Researcher: The target is arsenite methyltransferase from Bacteroidota, possibly a single domain of it: MLSVATPAISQTDKWFSSDEKFHLLYPASIQSLATKHWTPLNVARKAARFLAAEKNVRILDIGSGVGKFCIGAAQSMPNAFYTGVEQRKKLVDHAKNAVNNLGLKNIDFIHGNFTQLNFKNYDHFYFYNSFYENFDFSEKIDSSITYSPELYHYYSRYLLKQLEQKPAGTRLATFHSLEDEVPEDFLVVGTEIDNTLKFWIKI

The starting nanobody, numbered sequentially along its chain, is: QVQLQESGGGLVQAGGSLRLSCAASGNISSIRVMGWYRQAPGKEREFVAAILSDGFTIYADSVKGRFTISRDNAKNTVYLQMNSLKPEDTAVYYCASNGKEYWGQGTQVTVSS

In silico complex, binder last:
Amino acid sequence: MLSVATPAISQTDKWFSSDEKFHLLYPASIQSLATKHWTPLNVARKAARFLAAEKNVRILDIGSGVGKFCIGAAQSMPNAFYTGVEQRKKLVDHAKNAVNNLGLKNIDFIHGNFTQLNFKNYDHFYFYNSFYENFDFSEKIDSSITYSPELYHYYSRYLLKQLEQKPAGTRLATFHSLEDEVPEDFLVVGTEIDNTLKFWIKI
Amino acid sequence: QVQLQESGGGLVQAGGSLRLSCAASGNISSIRVMGWYRQAPGKEREFVAAILSDGFTIYADSVKGRFTISRDNAKNTVYLQMNSLKPEDTAVYYCASNGKEYWGQGTQVTVSS
Repeated sequence: MLSVATPAISQTDKWFSSDEKFHLLYPASIQSLATKHWTPLNVARKAARFLAAEKNVRILDIGSGVGKFCIGAAQSMPNAFYTGVEQRKKLVDHAKNAVNNLGLKNIDFIHGNFTQLNFKNYDHFYFYNSFYENFDFSEKIDSSITYSPELYHYYSRYLLKQLEQKPAGTRLATFHSLEDEVPEDFLVVGTEIDNTLKFWIKI
Repeated sequence: QVQLQESGGGLVQAGGSLRLSCAASGNISSIRVMGWYRQAPGKEREFVAAILSDGFTIYADSVKGRFTISRDNAKNTVYLQMNSLKPEDTAVYYCASNGKEYWGQGTQVTVSS
């Protein structure tokens, strides 16, 4: 009878030991943006435990940036599928490169606008106030992207309408988001990190 | 189509207990969430408790610690065990599936002081 082998420590585990070590997956110019907009690994792990409670669920990160949520979540909860959508091509390219360097297989990054996606293809959602950049563009990564308060309100209403149409049982994790972006049928079922990370289920 | 049938309502003194049942029939494989709502006279229907297909449970703050939702998969039945009942718990209790998609007919719970 073959014994179950003890898993070896993965070479990729070192990248996940701290946010600082994770950031080394990216060039120094990209690392300098981390302090304002990147999901901490601790947040990604907590959100993944909630969103990936069932195996083989399809999780969408709306405004995925350099992919830190998707990559941290996929490492923590590997039996789910993670997709990030991001308008800034440079960030998507870095996210794809990081995934390739880590050898992770359950992650996909889409260069595009989340309004172009069919939400029926996804079971659960992560949202880190990604529309904030439409009010305050303090990092000029891609000057071709238009930002405005009008776009913020448009994207917020669009997201709300899409979530309203998801079936009961849909899970959502929000980090530093405004609650008016979440439909009334979603109930908060848990919070972490001084209420900045909220877990919602559509009832 | 899903059909839901509640039972177990009645009159009980404050501090007492009741167990409500909700039997599901029809397309039960489509059920992702089963839950309980209640409506007191003159008030809007409010959420009480829910159980997801993976067994995760959710409670309104007003009933947390006193009510327990559970499921018997063999009977396709969800239960609401209501302990330490208060007059404020008086309402018609409705079973619902998949949020507000399908409803039972309701069962009256009356808690006397």

Modeller: All structures and binding effects here are computed predictions, not measurements.

Researcher: What happens to binding if we go with L52F and S53G in the binder's CDR2?

Modeller: It is predicted to get much weaker. L52 rests against target I201, while S53 only grazes target E54. The variant has no reliable pose, so any explanation is inference: phenylalanine may fit poorly, or glycine may loosen the loop.

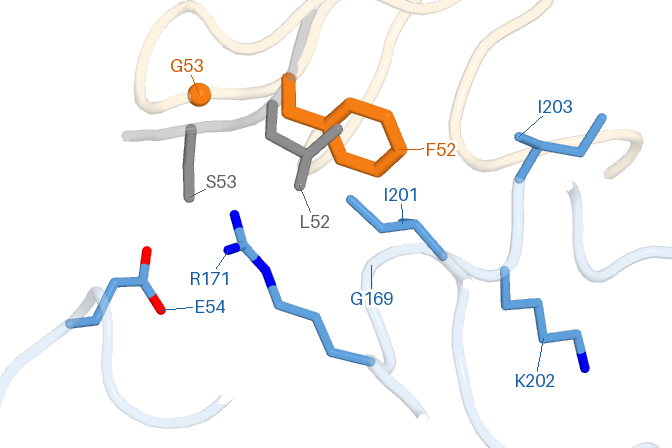
L52F and S53G near target I201 and E54, with old side chains gray, new ones orange and target residues blue. These views use one predicted model apiece and draw its polar contacts as dashes; the text counts only contacts that most of the models share.

Researcher: Would F56Y in CDR2 with N98D in CDR3 be a gain or a loss?

Modeller: Neither; predicted binding is about the same. Y56 keeps the contact with target I201 but trades V189 for R171, and D98 sits closer to target A168. Binder G99 gains a backbone hydrogen bond to I203, while binder R32 loses one to A168. These exchanges may cancel out. The starting design remains the current lead.

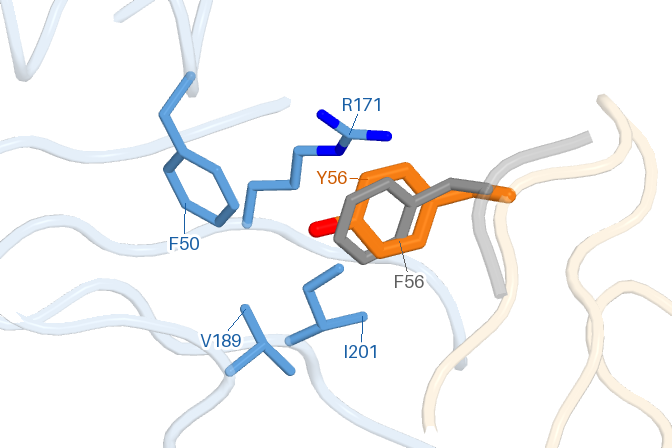
F56Y beside target R171, V189 and I201.

Researcher: Can you tell me whether L52W with G99A, in CDR3, damages the interface?

Modeller: Yes, binding likely suffers badly. Tryptophan is far bulkier than the leucine against target I201, and alanine restricts the backbone where G99 brushes target A168 and I203. Either could disturb the fit, but no dependable pose shows how.

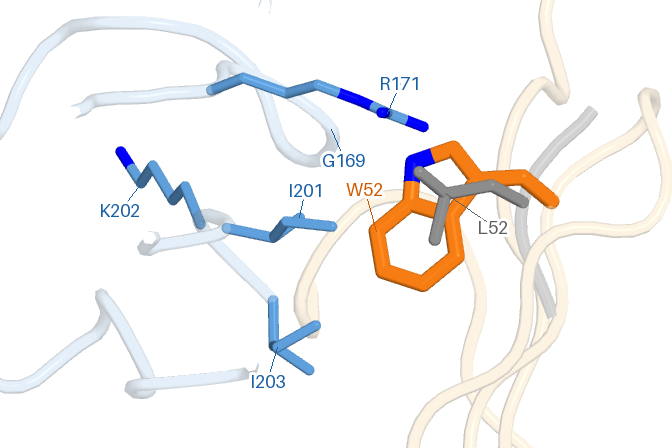
L52W near target G169 and I201, overlaid on the starting pose.

Researcher: Estimate whether D54Y with I58S, both in CDR2, improves, impairs or maintains binding.

Modeller: It likely impairs it severely. Binder D54 forms a salt bridge with target R171, and I58 lies against target V189, I201 and I203. The pair removes both a charge and a hydrophobic side chain, which may be why the complex becomes uncertain.

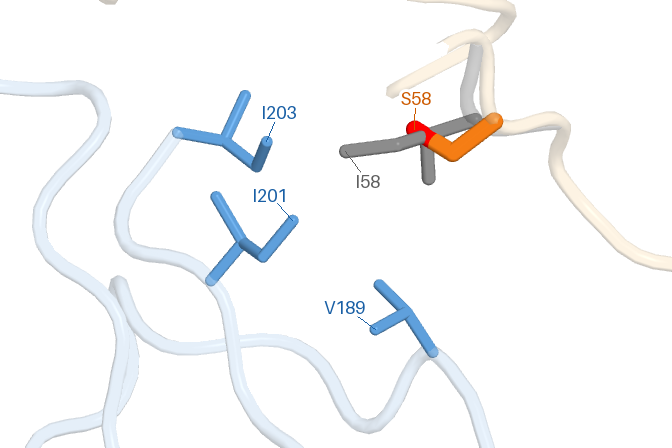
I58S near target V189, I201 and I203, overlaid on the starting pose.

Researcher: What happens with R32L in CDR1 plus L52P?

Modeller: Predicted binding drops sharply, with no trustworthy pose. R32 touches target P167 and hydrogen-bonds to the backbone of A168, which a leucine side chain cannot do. Proline may also distort CDR2 where it meets target I201.

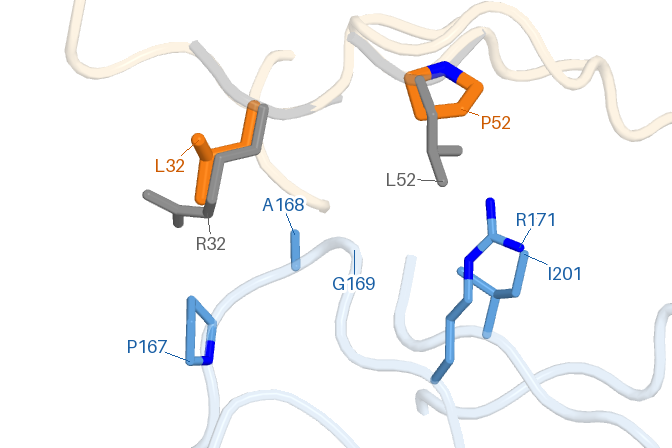
R32L and L52P near target P167, A168 and I201, overlaid on the starting pose.

Researcher: Would L52F with F56L be a gain or a loss?

Modeller: A large predicted loss. Both binder residues meet target I201, and F56 also covers V189. Swapping them preserves the overall hydrophobicity yet leaves the binder without a clear placement, suggesting that shape matters here.

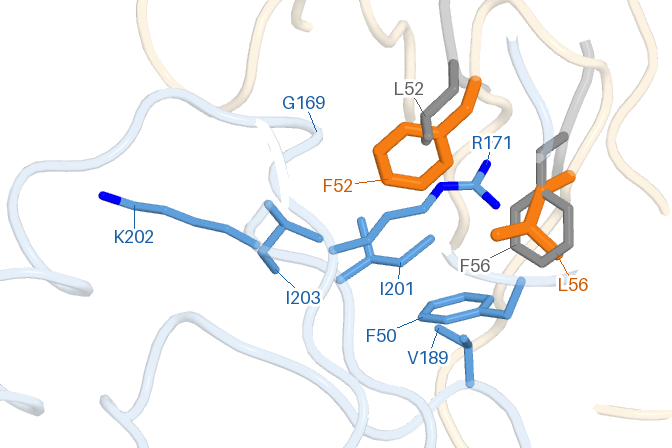
L52F and F56L around target V189 and I201.

Researcher: Does V33F in CDR1 with N98D damage the interface?

Modeller: No, it likely benefits binding greatly. V33 touches only target A168, whereas F33 reaches A168, G169 and I203. D98 goes from light contact with A168 to a backbone-to-backbone hydrogen bond. Elsewhere, binder R32 leaves P167 and A168 and gains a salt bridge with target D123, binder S53 hydrogen-bonds to target E54, and binder K100 bonds to the backbone of I203.

The ring plausibly fills space that valine leaves empty, though the edits come together. Both carry forward in the current lead.

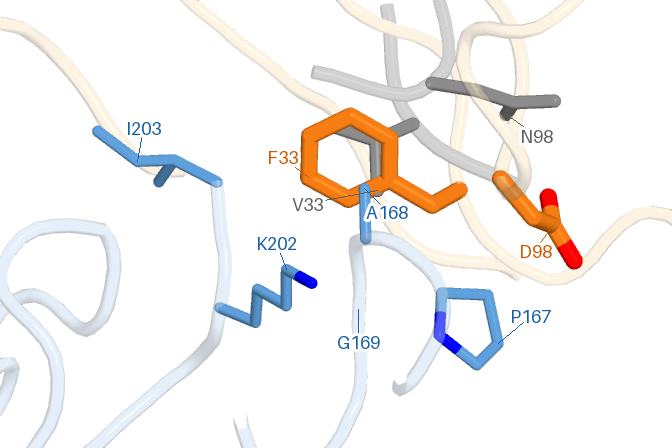
V33F and N98D beside target A168, G169 and I203.

Researcher: Estimate the effect of L52F with F56W.

Modeller: It likely impairs binding heavily. Two larger rings replace side chains already in contact with target I201 and, for F56, V189. Crowding is plausible, but the pose is too uncertain to confirm it.

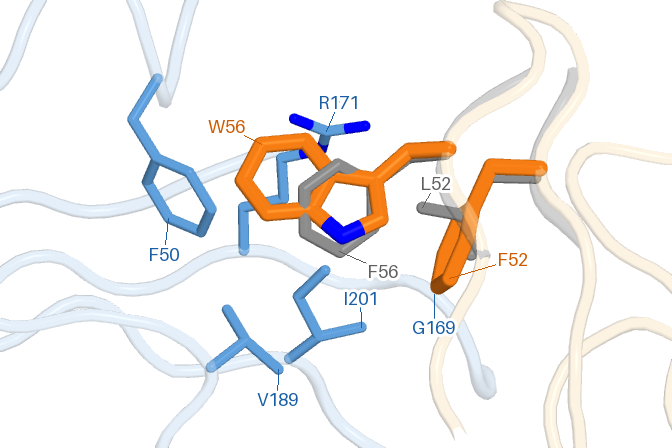
F56W and L52F near target V189 and I201, overlaid on the earlier design's pose.

Researcher: What happens if we go with R32S and G99I?

Modeller: Binding is expected to get much weaker, and no convincing complex emerges. In the current lead, R32 forms salt bridges with target E54 and D123, which serine cannot replace. Isoleucine also adds a branched side chain where G99 skims target P167.

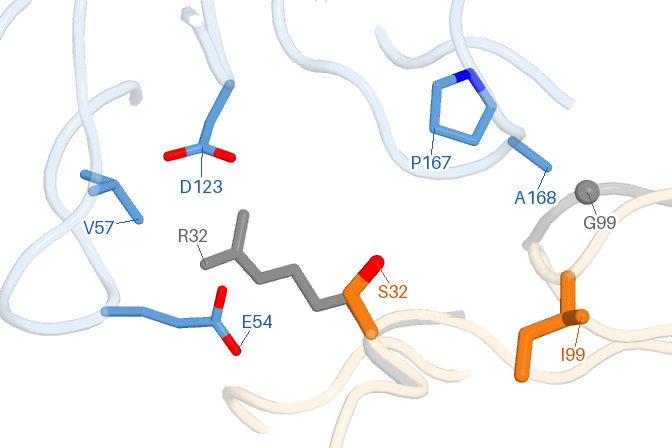
R32S and G99I near target E54, D123 and P167, overlaid on the earlier design's pose.

Researcher: Would D54S with G99S be a gain or a loss?

Modeller: A large loss, by prediction, with the pose unresolved. Serine lacks the charge that pairs binder D54 with target R171. At 99, near target P167, even a small side chain may disfavor a backbone shape that glycine allows.

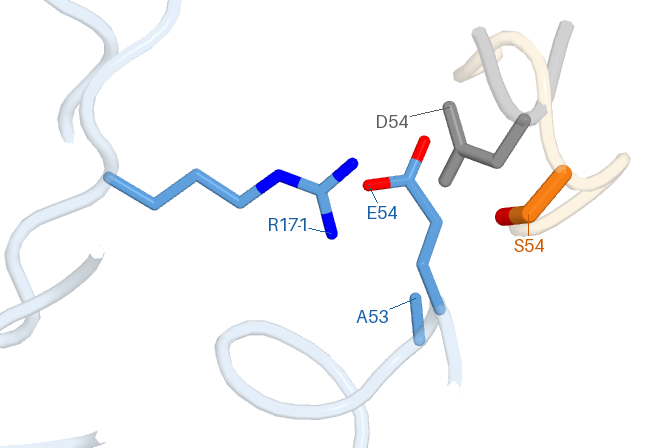
D54S beside target A53, E54 and R171.

Researcher: Can you tell me whether R32E with D54E damages the interface?

Modeller: Yes, binding likely suffers greatly. R32E puts a negative charge where arginine pairs with the target's acidic E54 and D123, so repulsion is a reasonable guess. D54E keeps its charge but lengthens the partner of target R171. With no reliable pose, their effects cannot be separated.

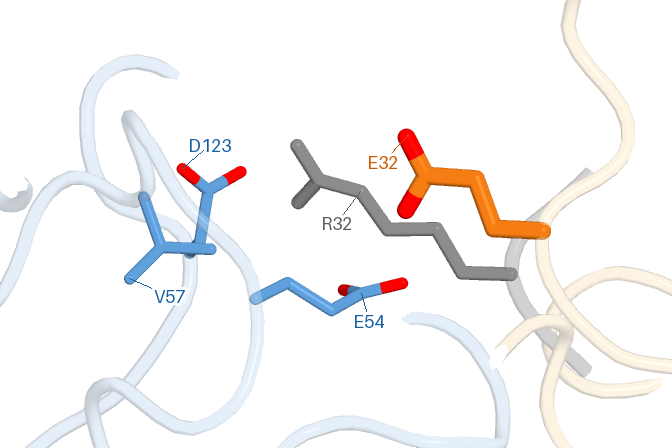
R32E near target E54, V57 and D123, overlaid on the earlier design's pose.

Researcher: Estimate whether F33Y with D98N improves, impairs or maintains binding.

Modeller: It likely improves it. Y33 covers the same target residues as F33, namely A168, G169 and I203, and N98 keeps the backbone hydrogen bond to A168. The contacts therefore don't explain the gain, which could come from the added hydroxyl or the removed charge. This design becomes the current lead.

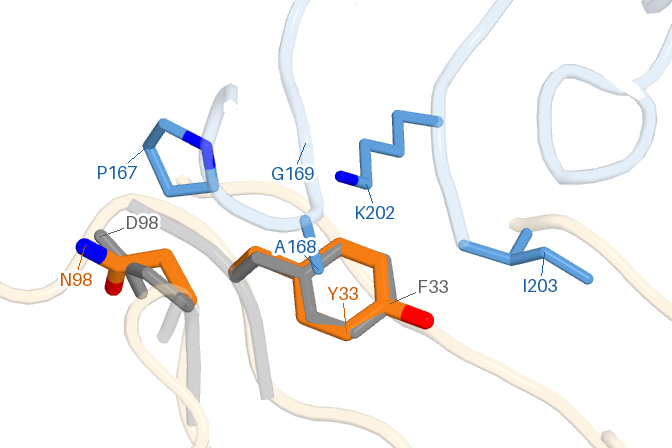
F33Y and D98N beside target A168, G169 and I203.

Researcher: What happens with Y33F and D54H?

Modeller: Predicted binding falls steeply, with no clear placement. Phenylalanine at 33 already fits against target A168, G169 and I203 in an earlier design. Suspicion thus falls more on histidine, a poor substitute for aspartate opposite target R171.

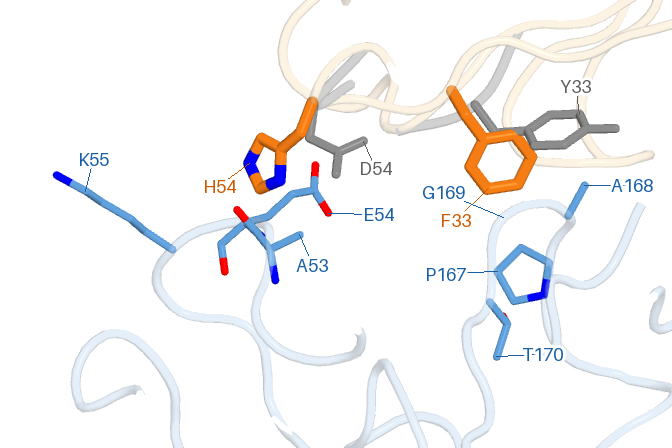
Y33F and D54H near target E54, A168 and G169, overlaid on the earlier design's pose.

Researcher: Would Y33H with I58F be a gain or a loss?

Modeller: A large computed loss. Histidine offers target A168, G169 and I203 a smaller, more polar ring, and phenylalanine may not fit where I58 meets target V189 and I201. The pose is too doubtful to say which matters.

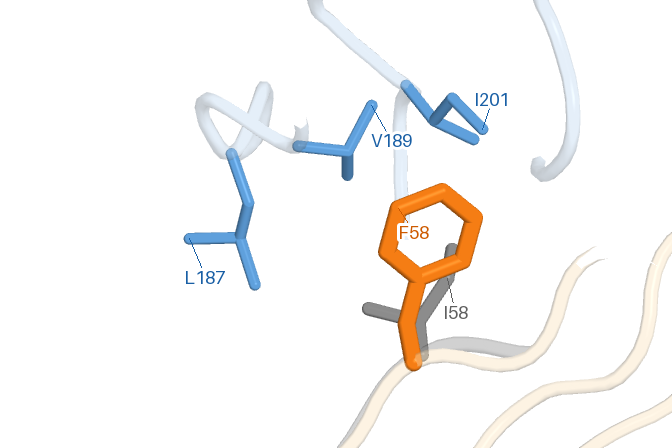
I58F near target L187, V189 and I201, overlaid on the earlier design's pose.

Researcher: Does F56Q with G99L damage the interface?

Modeller: Yes, binding likely suffers severely. Glutamine replaces the ring over target V189 and I201 with a polar group, and leucine adds bulk near target P167. Either might explain why no credible complex emerges.

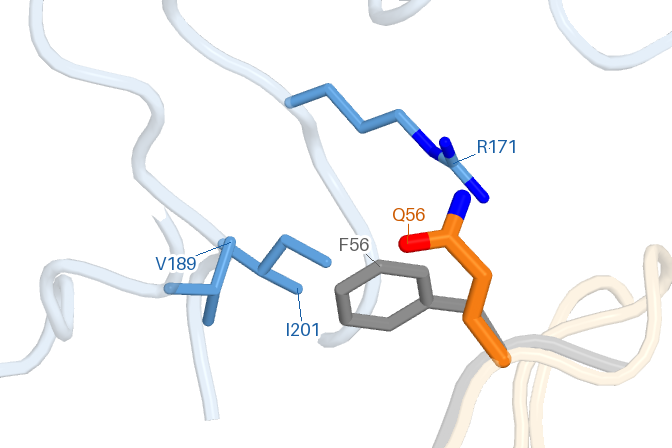
F56Q near target R171, V189 and I201, overlaid on the earlier design's pose.

Researcher: Estimate the effect of N98Q with G99R.

Modeller: It likely impairs binding strongly, leaving the pose uncertain. N98 bonds to target A168 through its backbone, which glutamine could in principle also do. A long, charged arginine replacing glycine beside target P167 seems the likelier disruption, though that is inference.

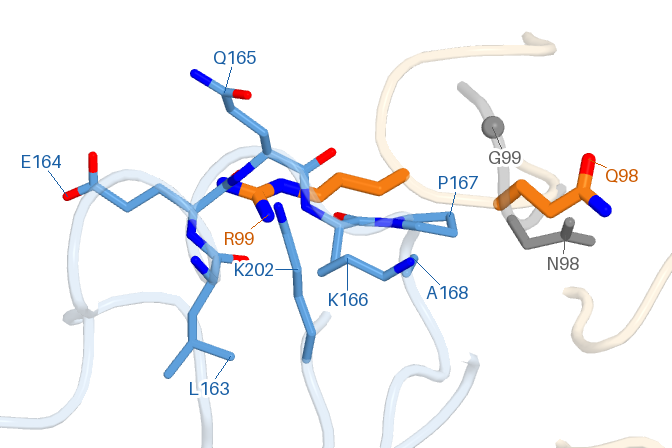
G99R and N98Q near target K166, P167 and A168, overlaid on the earlier design's pose.

Researcher: Which design is best overall?

Modeller: The one produced by F33Y and D98N: QVQLQESGGGLVQAGGSLRLSCAASGNISSIRYMGWYRQAPGKEREFVAAILSDGFTIYADSVKGRFTISRDNAKNTVYLQMNSLKPEDTAVYYCASNGKEYWGQGTQVTVSS

Its modelled interface is confident and its predicted binding far better than the start's. Since position 98 is back to asparagine, the only net edit is V33Y, which therefore accounts for that overall gain.

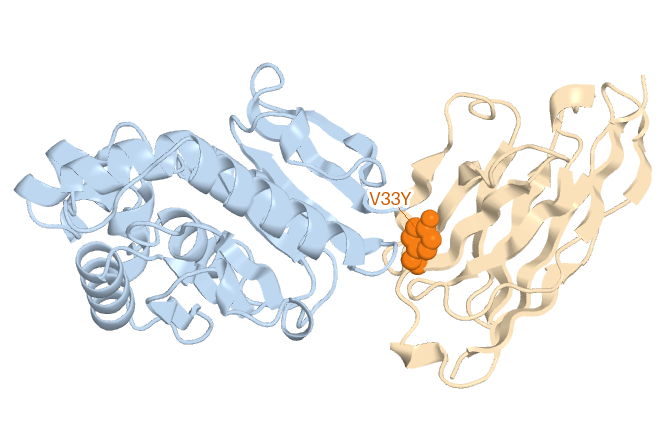
The final complex, with the target pale blue, the binder pale orange and the V33Y side chain as orange spheres.

Researcher: What does this target want from a binder?

Modeller: The predictions favor an aromatic side chain at binder position 33, tyrosine in the best design, lying across target A168, G169 and I203. They also favor hydrophobic cover for the target's strands: L52, F56 and I58 on I201, the latter two also on V189, and framework F47 on I203. Tyrosine appears tolerable at 56.

Complementary charges flank that surface, with binder R32 pairing with target D123 and binder D54 with target R171. Hydrogen bonds run from binder S53 to target E54, from the N98 backbone to A168, and from K100 to the I203 backbone.

The predictions argue against replacing L52, G99, R32 or D54, and against reshaping or making polar the side chain at 58. Every design that does so fares far worse, but each carries a second edit, so these are cautions rather than proven requirements for any single position.